# Nanobody mutations against an FxLYD domain-containing protein from Streptomyces

Target sequence: MPWKIARTPFTSISTPANTAEAGRRFDDVKSGVDARDDVRLGTPATASDGRTTVEVTATNSADSAKSFTVEVDFTDRDGKLLDAVVLTVSDVPAGGTGKGTARSTHDLSGDVRAKVPRAVRH

Starting nanobody, numbered sequentially along the chain: QVQLVESGGGLVQAGDSLRLSCAASGRPFSKFAMGWFRQALGKEREFVAVINGIDGSTYYTDSVKGRFTISRDNAKNTVYLQMNSLKPEDTAVYYCARPVNIIEQPVPLPGDFDYWGQGTQVTVSS

Predicted complex (target, then binder):
Amino acid sequence: MPWKIARTPFTSISTPANTAEAGRRFDDVKSGVDARDDVRLGTPATASDGRTTVEVTATNSADSAKSFTVEVDFTDRDGKLLDAVVLTVSDVPAGGTGKGTARSTHDLSGDVRAKVPRAVRH
Amino acid sequence: QVQLVESGGGLVQAGDSLRLSCAASGRPFSKFAMGWFRQALGKEREFVAVINGIDGSTYYTDSVKGRFTISRDNAKNTVYLQMNSLKPEDTAVYYCARPVNIIEQPVPLPGDFDYWGQGTQVTVSS
Repeated sequence: MPWKIARTPFTSISTPANTAEAGRRFDDVKSGVDARDDVRLGTPATASDGRTTVEVTATNSADSAKSFTVEVDFTDRDGKLLDAVVLTVSDVPAGGTGKGTARSTHDLSGDVRAKVPRAVRH
Repeated sequence: QVQLVESGGGLVQAGDSLRLSCAASGRPFSKFAMGWFRQALGKEREFVAVINGIDGSTYYTDSVKGRFTISRDNAKNTVYLQMNSLKPEDTAVYYCARPVNIIEQPVPLPGDFDYWGQGTQVTVSS
């Protein structure tokens, strides 16, 4: 287990993404609903191992439990892509919220920002 | 799809006031941060003001503090920039902008914003 697991309805493990891998992850959930408006980002922080993390909060407005597949892009202050990862926030209760942590695949430096260009509720 | 349309620009004299409006279409944006940026001829686009969608807090660049006020009307999906005591240095194209995501702690950097309007010209003559 690469991380200590919090008591949450979802996995916090980030998977490295490139265009092809991110495309495959999202192809698996292509019948889902665009969820970018239902995802909130915290402030990126540097973890003790030098990686950048950001908290991802998903809000489930559906009337049944849903999972969220989320791409997180880490960028510099001008919006240039530095890294990208995909995570799944699983089994978010109806009307509730779920959290996950996106973690960069390598050390990033400078003022690191984050955005979610793709998110799907399924 | 998000579309942002600015209006309210024009030619005014120093000391005048203008109110800019930015109407959003497509989705409610009550939770999203909204920002105003400006670009003077030959210069880079610079931050003017931002309003946080979560708590309504506002931030301004130093040169406009006390003169400009950002506000929003969520029922109309519209954000405003009230510009008082205009100076020739305020001459620019003004853009409204929105991030792709809800951001808990907005930082007034151009890279934090993804959707941009076409801009509205403000010209302040001396």

All structures and binding outcomes here come from computation, and none has been measured.

## CDR3 along the target's strands

Problem: Round 1 makes the mutation I102N in the binder's CDR3, where isoleucine packs against target R40 and forms a backbone-to-backbone hydrogen bond with target L41. How does it compare with the parent sequence, meaning the best design so far?

Solution: I102N is predicted to impair binding, and no reliable pose emerges. Asparagine has the same backbone groups, so the likely loss is nonpolar packing against the arginine's long stem.

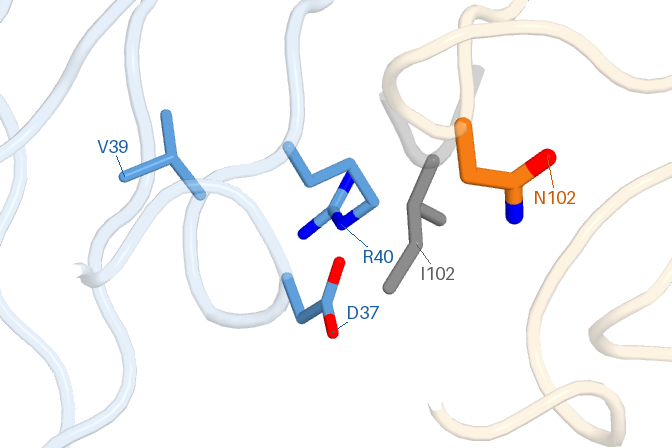
I102N beside target D37, V39 and R40, with the old side chain in gray, the new one in orange and target residues in blue. Throughout, dashed lines are the polar contacts of just the one model drawn; only those that persist from model to model count as bonds in the text.

Problem: Binder D112, in CDR3, forms a salt bridge with target R113. What does D112W do in round 2?

Solution: The variant comes out behind in the prediction, with its placement uncertain. Tryptophan can stack on arginine, but here that apparently cannot replace a charge pair.

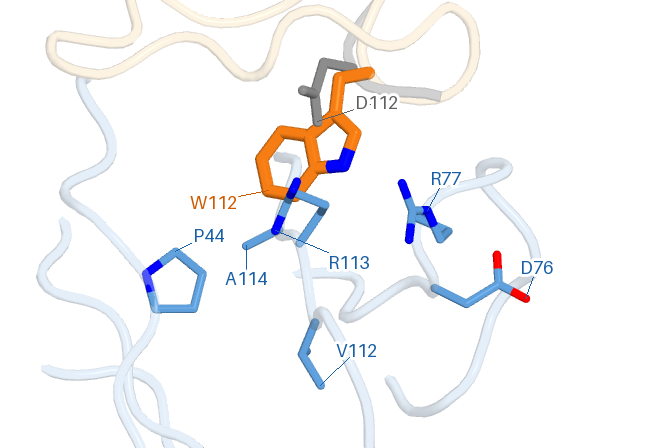
D112W laid onto the parent's pose, near target D76, R77 and R113.

Problem: Round 3 tries E104W. This CDR3 glutamate packs on target R40 and L41, makes a salt bridge with R40 and pairs its backbone with L41. How does tryptophan fare?

Solution: It is predicted to bind worse, and the complex cannot be modelled with confidence. Losing the acid probably matters, and the bulky ring may also disturb the backbone pairing.

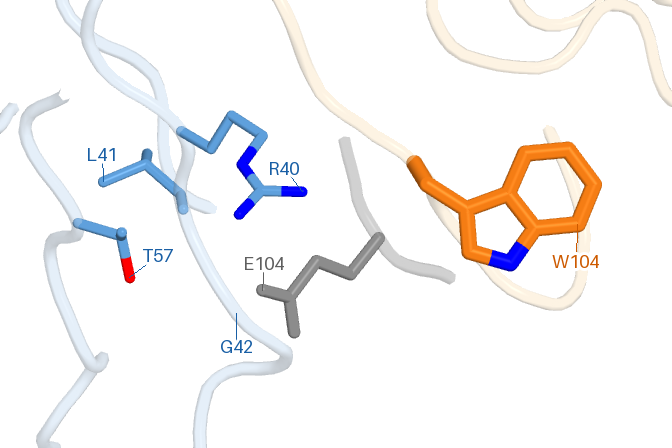
E104W with target R40, L41, G42 and T57.

Problem: Round 4 returns to binder D112, the salt-bridge partner of target R113. What follows from D112R?

Solution: The prediction puts it behind the parent sequence and gives no dependable pose. A positive charge facing R113 would be expected to turn attraction into repulsion.

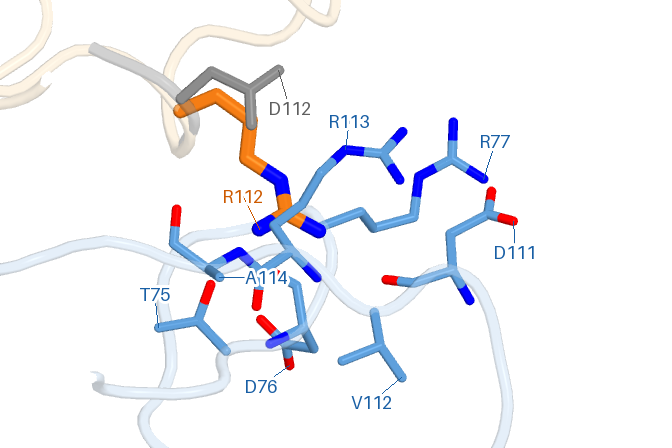
D112R laid onto the parent's pose, near target R77, D111 and R113.

## Contacts from CDR1, CDR2 and CDR3

Problem: Binder I54, in CDR2, only grazes target R40. What is the effect of I54R in round 5?

Solution: Binding is predicted to be worse, with no clear docking position. The old contact was marginal, so the likelier cause is the new positive charge near R40.

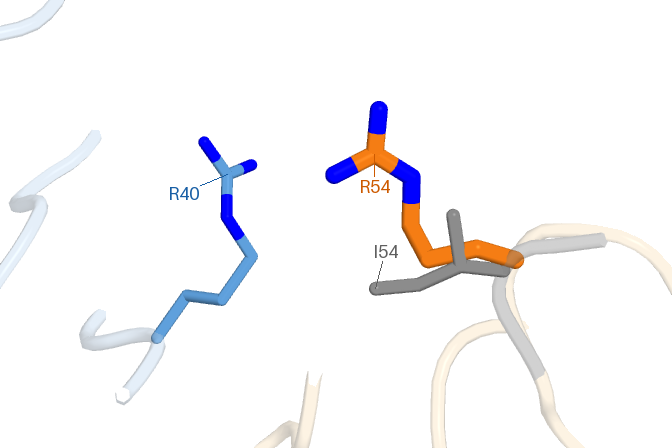
I54R laid onto the parent's pose, beside target R40.

Problem: Round 6 combines I102E and D114A in CDR3. Binder I102 rests on target R40 and pairs with the L41 backbone, while binder D114 forms a salt bridge with target K115. What happens?

Solution: Together they are predicted to impair binding, and the pose is unresolved. Glutamate might pair with R40, but it gives up nonpolar surface, and alanine cannot bridge to K115. Either mutation could be responsible.

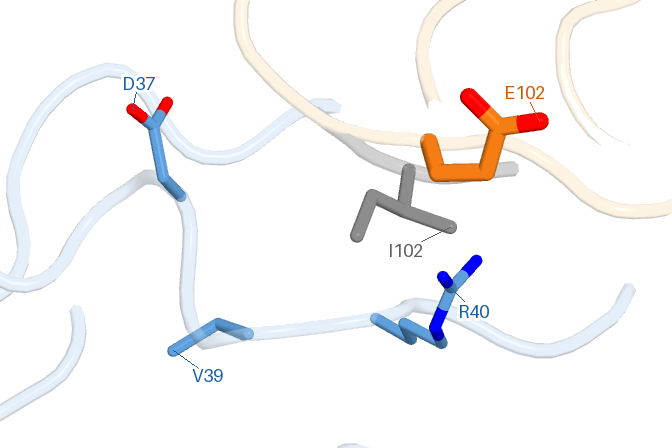
I102E with target D37, V39 and R40.

Problem: In CDR1, binder F32 packs against D37 on a target helix. How does F32S compare in round 7?

Solution: It comes out behind in the prediction, without a trustworthy pose. Serine is probably too short to fill the ring's space, whether against the target or among the binder's own loops.

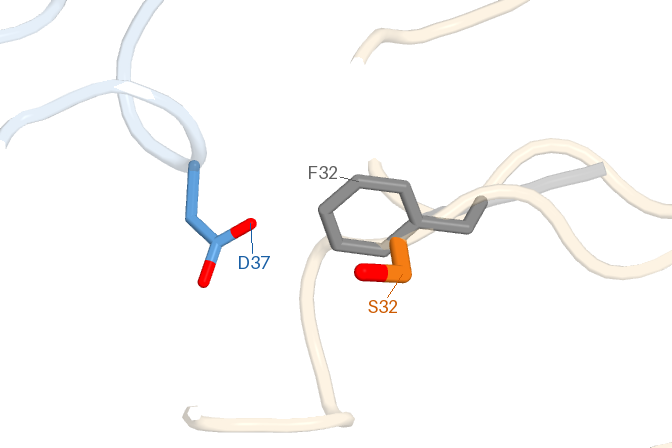
F32S beside target D37.

Problem: Binder N101, in CDR3, packs on target L41 and V116 and hydrogen-bonds to the V116 backbone. What does round 8's N101V bring?

Solution: Valine is predicted to bind worse, and the binder finds no settled position. The neighbors are nonpolar, but valine's side chain cannot hydrogen-bond, which suggests that the amide's bond to the target backbone matters.

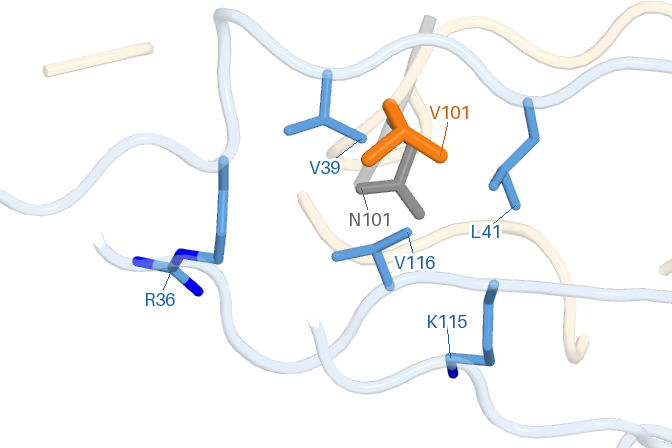
N101V among target R36, V39, L41, K115 and V116.

Problem: Round 9 pairs I54L in CDR2 with G111S in CDR3. Binder I54 brushes target R40, and the backbone of binder G111 hydrogen-bonds to target K115. What is the result?

Solution: The pair is predicted to improve binding and becomes the parent sequence. Binder L54 still only brushes R40. Binder S111 keeps the K115 bond, adds a hydrogen bond to the backbone of target R77 and packs on target D78. A small hydroxyl reaching that loop is a plausible explanation, though neither mutation is tested alone.

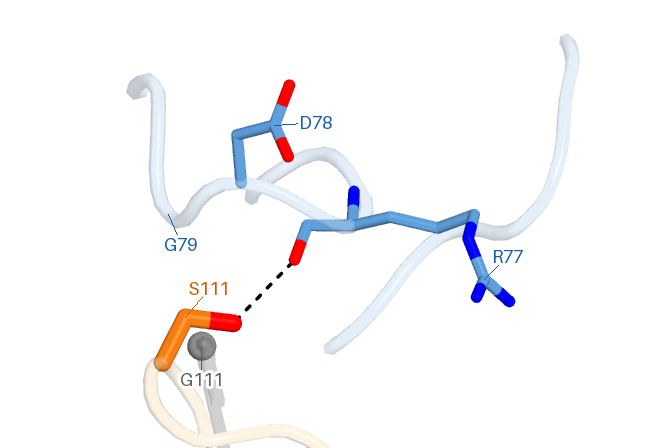
G111S beside target R77, D78 and G79.

## CDR3 between the target's strands and loops

Problem: Round 10 makes N101D and D114E. Binder N101 touches target L41 and V116, bonding to the latter's backbone, and binder D114 pairs with target K115. How do these close chemical relatives fare?

Solution: They come out far behind in the prediction, with no credible pose. Aspartate lacks the amide's hydrogen-bond donor and brings charge to nonpolar neighbors, while the longer glutamate may misalign the salt bridge. Their effects cannot be separated.

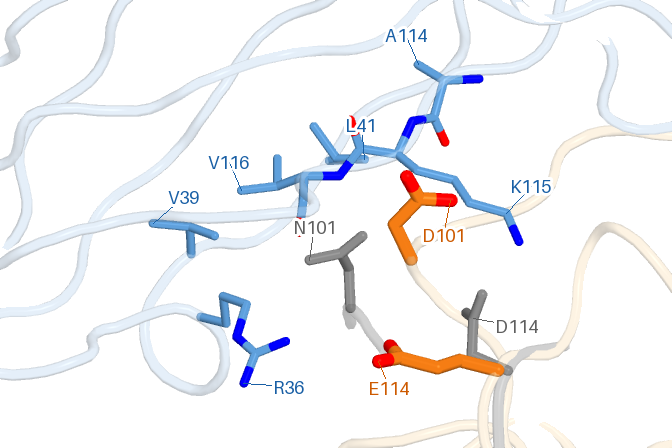
N101D and D114E laid onto the parent's pose, near target L41, K115 and V116.

Problem: Binder I102 contacts target R40 and L41, and binder S111 contacts target R77, D78 and K115. What do I102F and S111D do in round 11?

Solution: This variant is predicted to bind much worse, and its placement is unreliable. The ring may fit poorly at R40, or the new acid may be repelled by target D78, or both.

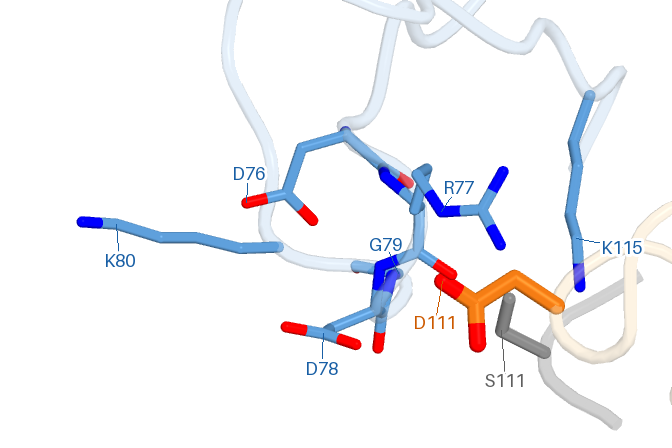
S111D laid onto the parent's pose, near target D76, R77, D78 and K115.

Problem: Round 12 tries I102V, removing one carbon from the residue that packs on target R40 and pairs with the L41 backbone. What changes?

Solution: The mutation is predicted to impair binding. A pose remains, but binder V102 has only a faint contact with L41, without the R40 packing or the backbone bond. Isoleucine's exact size and shape seem to help seat this stretch of CDR3.

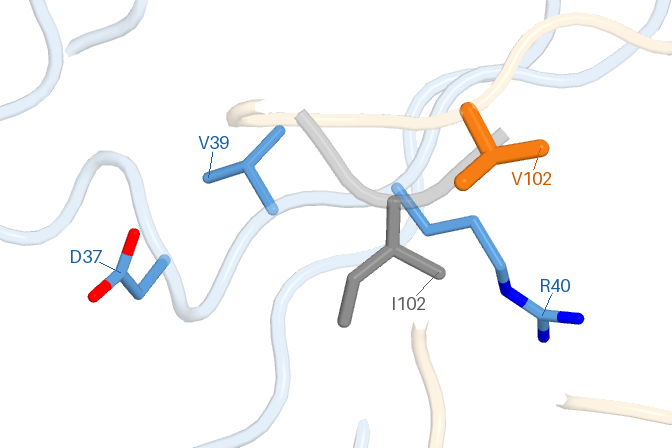
I102V with target D37, V39 and R40.

Problem: Binder L109, in CDR3, packs against target R77 and R113. How does L109Y compare in round 13?

Solution: It comes out ahead in the prediction and joins the parent sequence. Tyrosine packs on R77 and hydrogen-bonds to target D111. Elsewhere, binder L54 now packs on target R40, and binder I103 on target L41. The ring probably preserves packing against arginine while the hydroxyl adds a bond that leucine cannot make.

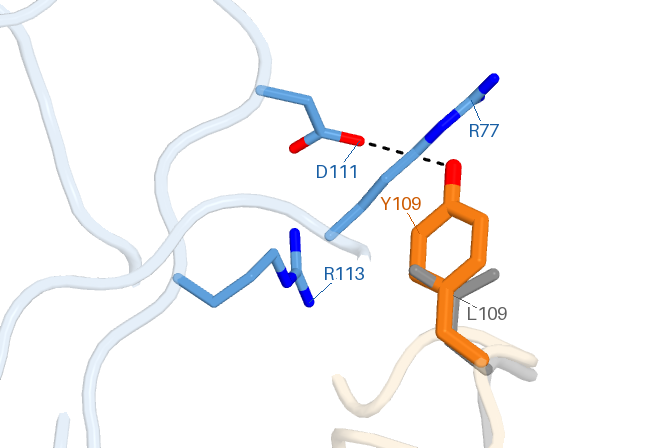
L109Y with target R77, D111 and R113.

Problem: Round 14 applies D112R to the updated parent sequence, where binder D112 still forms its salt bridge with target R113. What is the outcome in this setting?

Solution: Binding is predicted to be far worse, and no convincing pose appears. The mutations gained since round 4 apparently cannot offset a reversed charge facing R113.

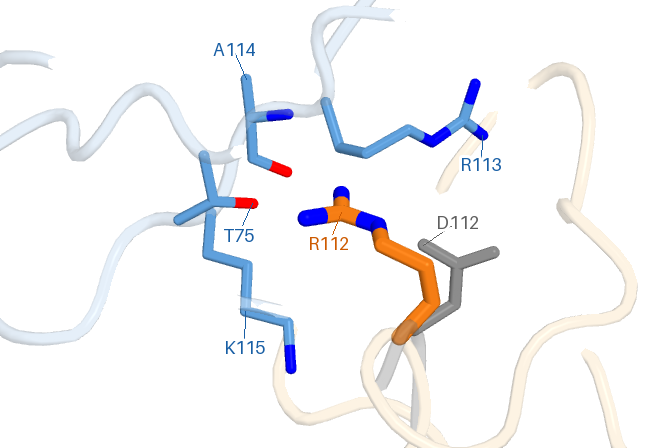
D112R laid onto the parent's pose, near target T75, R113, A114 and K115.

## CDR3 at the target's helix and loops

Problem: In the parent sequence, CDR3 residue V100 packs against target R36, on the helix. What does V100E do in round 15?

Solution: V100E is predicted to improve binding greatly and is carried forward. Binder E100 forms a salt bridge with R36, likely satisfying a charge that valine could only lie against. This seems to outweigh two side effects: binder R27 now sits near the like-charged R36, and binder I103 no longer packs on target L41.

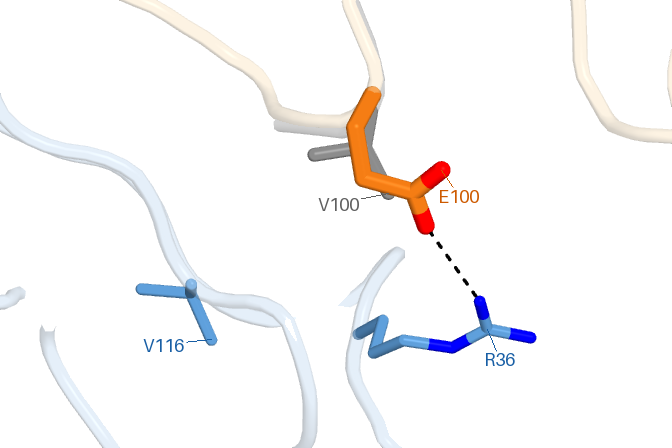
V100E with target R36 and V116.

Problem: Binder Y109 now packs on target R77, D111 and R113 and hydrogen-bonds to D111. How does Y109N fare in round 16?

Solution: It falls far behind in the prediction. Asparagine retains only the R113 contact, and packing is also lost between binder P28 and target D37 and between binder V107 and target R113. Polarity alone seems insufficient without tyrosine's reach and flat surface.

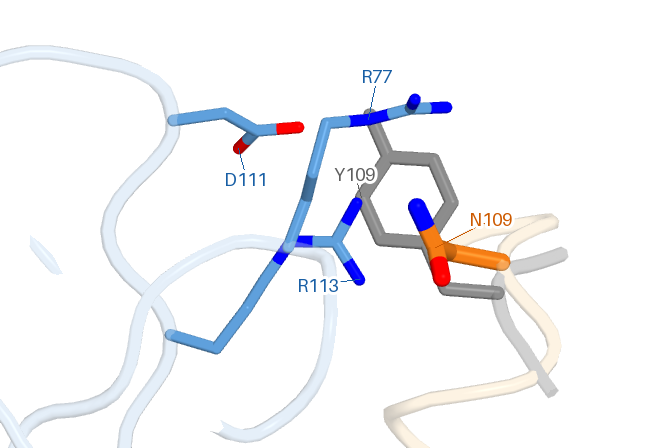
Y109N with target R77, D111 and R113.

Problem: Round 17 makes N101G, at the binder residue that packs on target L41 and V116 and bonds to the V116 backbone. What follows?

Solution: Glycine is predicted to impair binding severely, leaving the pose in doubt. It removes the side chain and may loosen the loop. Like the valine and aspartate tried here, it lacks the amide, which again appears important.

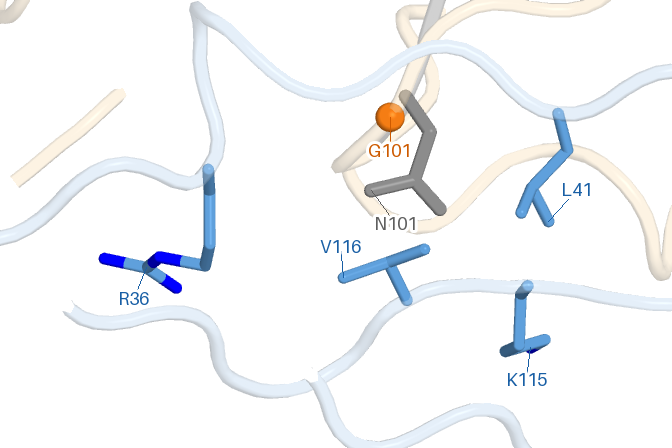
N101G among target R36, L41, K115 and V116.

Problem: Round 18 combines Y109L and D112G. Binder Y109 contacts target R77, D111 and R113, and binder D112 makes the salt bridge with R113. How does the pair compare?

Solution: It is predicted to bind much worse. Binder L109 just grazes R113, and G112 has no consistent target contact. Binder I103 regains its packing on target L41, but binder P28 leaves target D37, and binder S111 loses its bond to target K115. Both mutations probably contribute, in unknown shares.

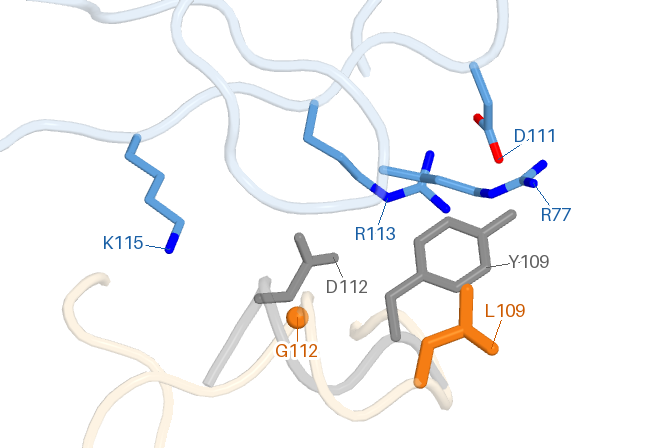
Y109L and D112G with target R77, D111, R113 and K115.

## The whole interface

The best design is the one from round 15, carrying I54L, V100E, L109Y and G111S. It is predicted to bind far better than the starting nanobody, and its interface is modelled with confidence.

Final sequence: QVQLVESGGGLVQAGDSLRLSCAASGRPFSKFAMGWFRQALGKEREFVAVINGLDGSTYYTDSVKGRFTISRDNAKNTVYLQMNSLKPEDTAVYYCARPENIIEQPVPYPSDFDYWGQGTQVTVSS

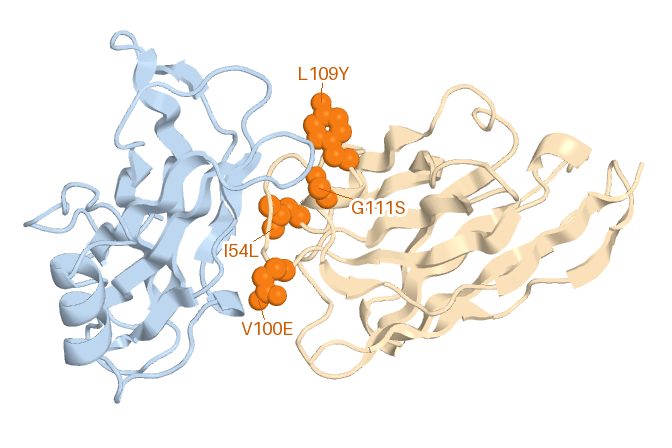
The final complex, with the target in pale blue, the binder in pale orange and side chains that differ from the start as orange spheres.

The predictions favor a CDR3 that meets this target's positive charges with acids: binder E100 at target R36, E104 at R40, D112 at R113 and D114 at K115. The support for binder D114 is less direct, since it is only mutated alongside other residues.

Between those charge pairs, the models favor particular shapes. Binder position 101 prefers asparagine, bonded to the target V116 backbone. Position 102 prefers isoleucine, which packs on target R40 and, with binder E104, pairs its backbone with target L41. Position 109 prefers tyrosine, lying against target R77 and R113 and bonding to target D111. Outside CDR3, binder F32 supplies a favored ring against target D37. Serine at binder 111 and leucine at 54 are supported only as a pair.

The predictions argue against arginine at binder 54 or 112, where it would face a target arginine, against trading the salt-bridging acids for tryptophan, and against shrinking binder residues 32, 101, 102 or 109. Extra negative charge is no general remedy, since the double mutants with acids at binder 101, 102 or 111 all come out behind. An acid is favored where it can reach a positive partner without giving up a hydrogen bond or a close fit that holds the loop in place.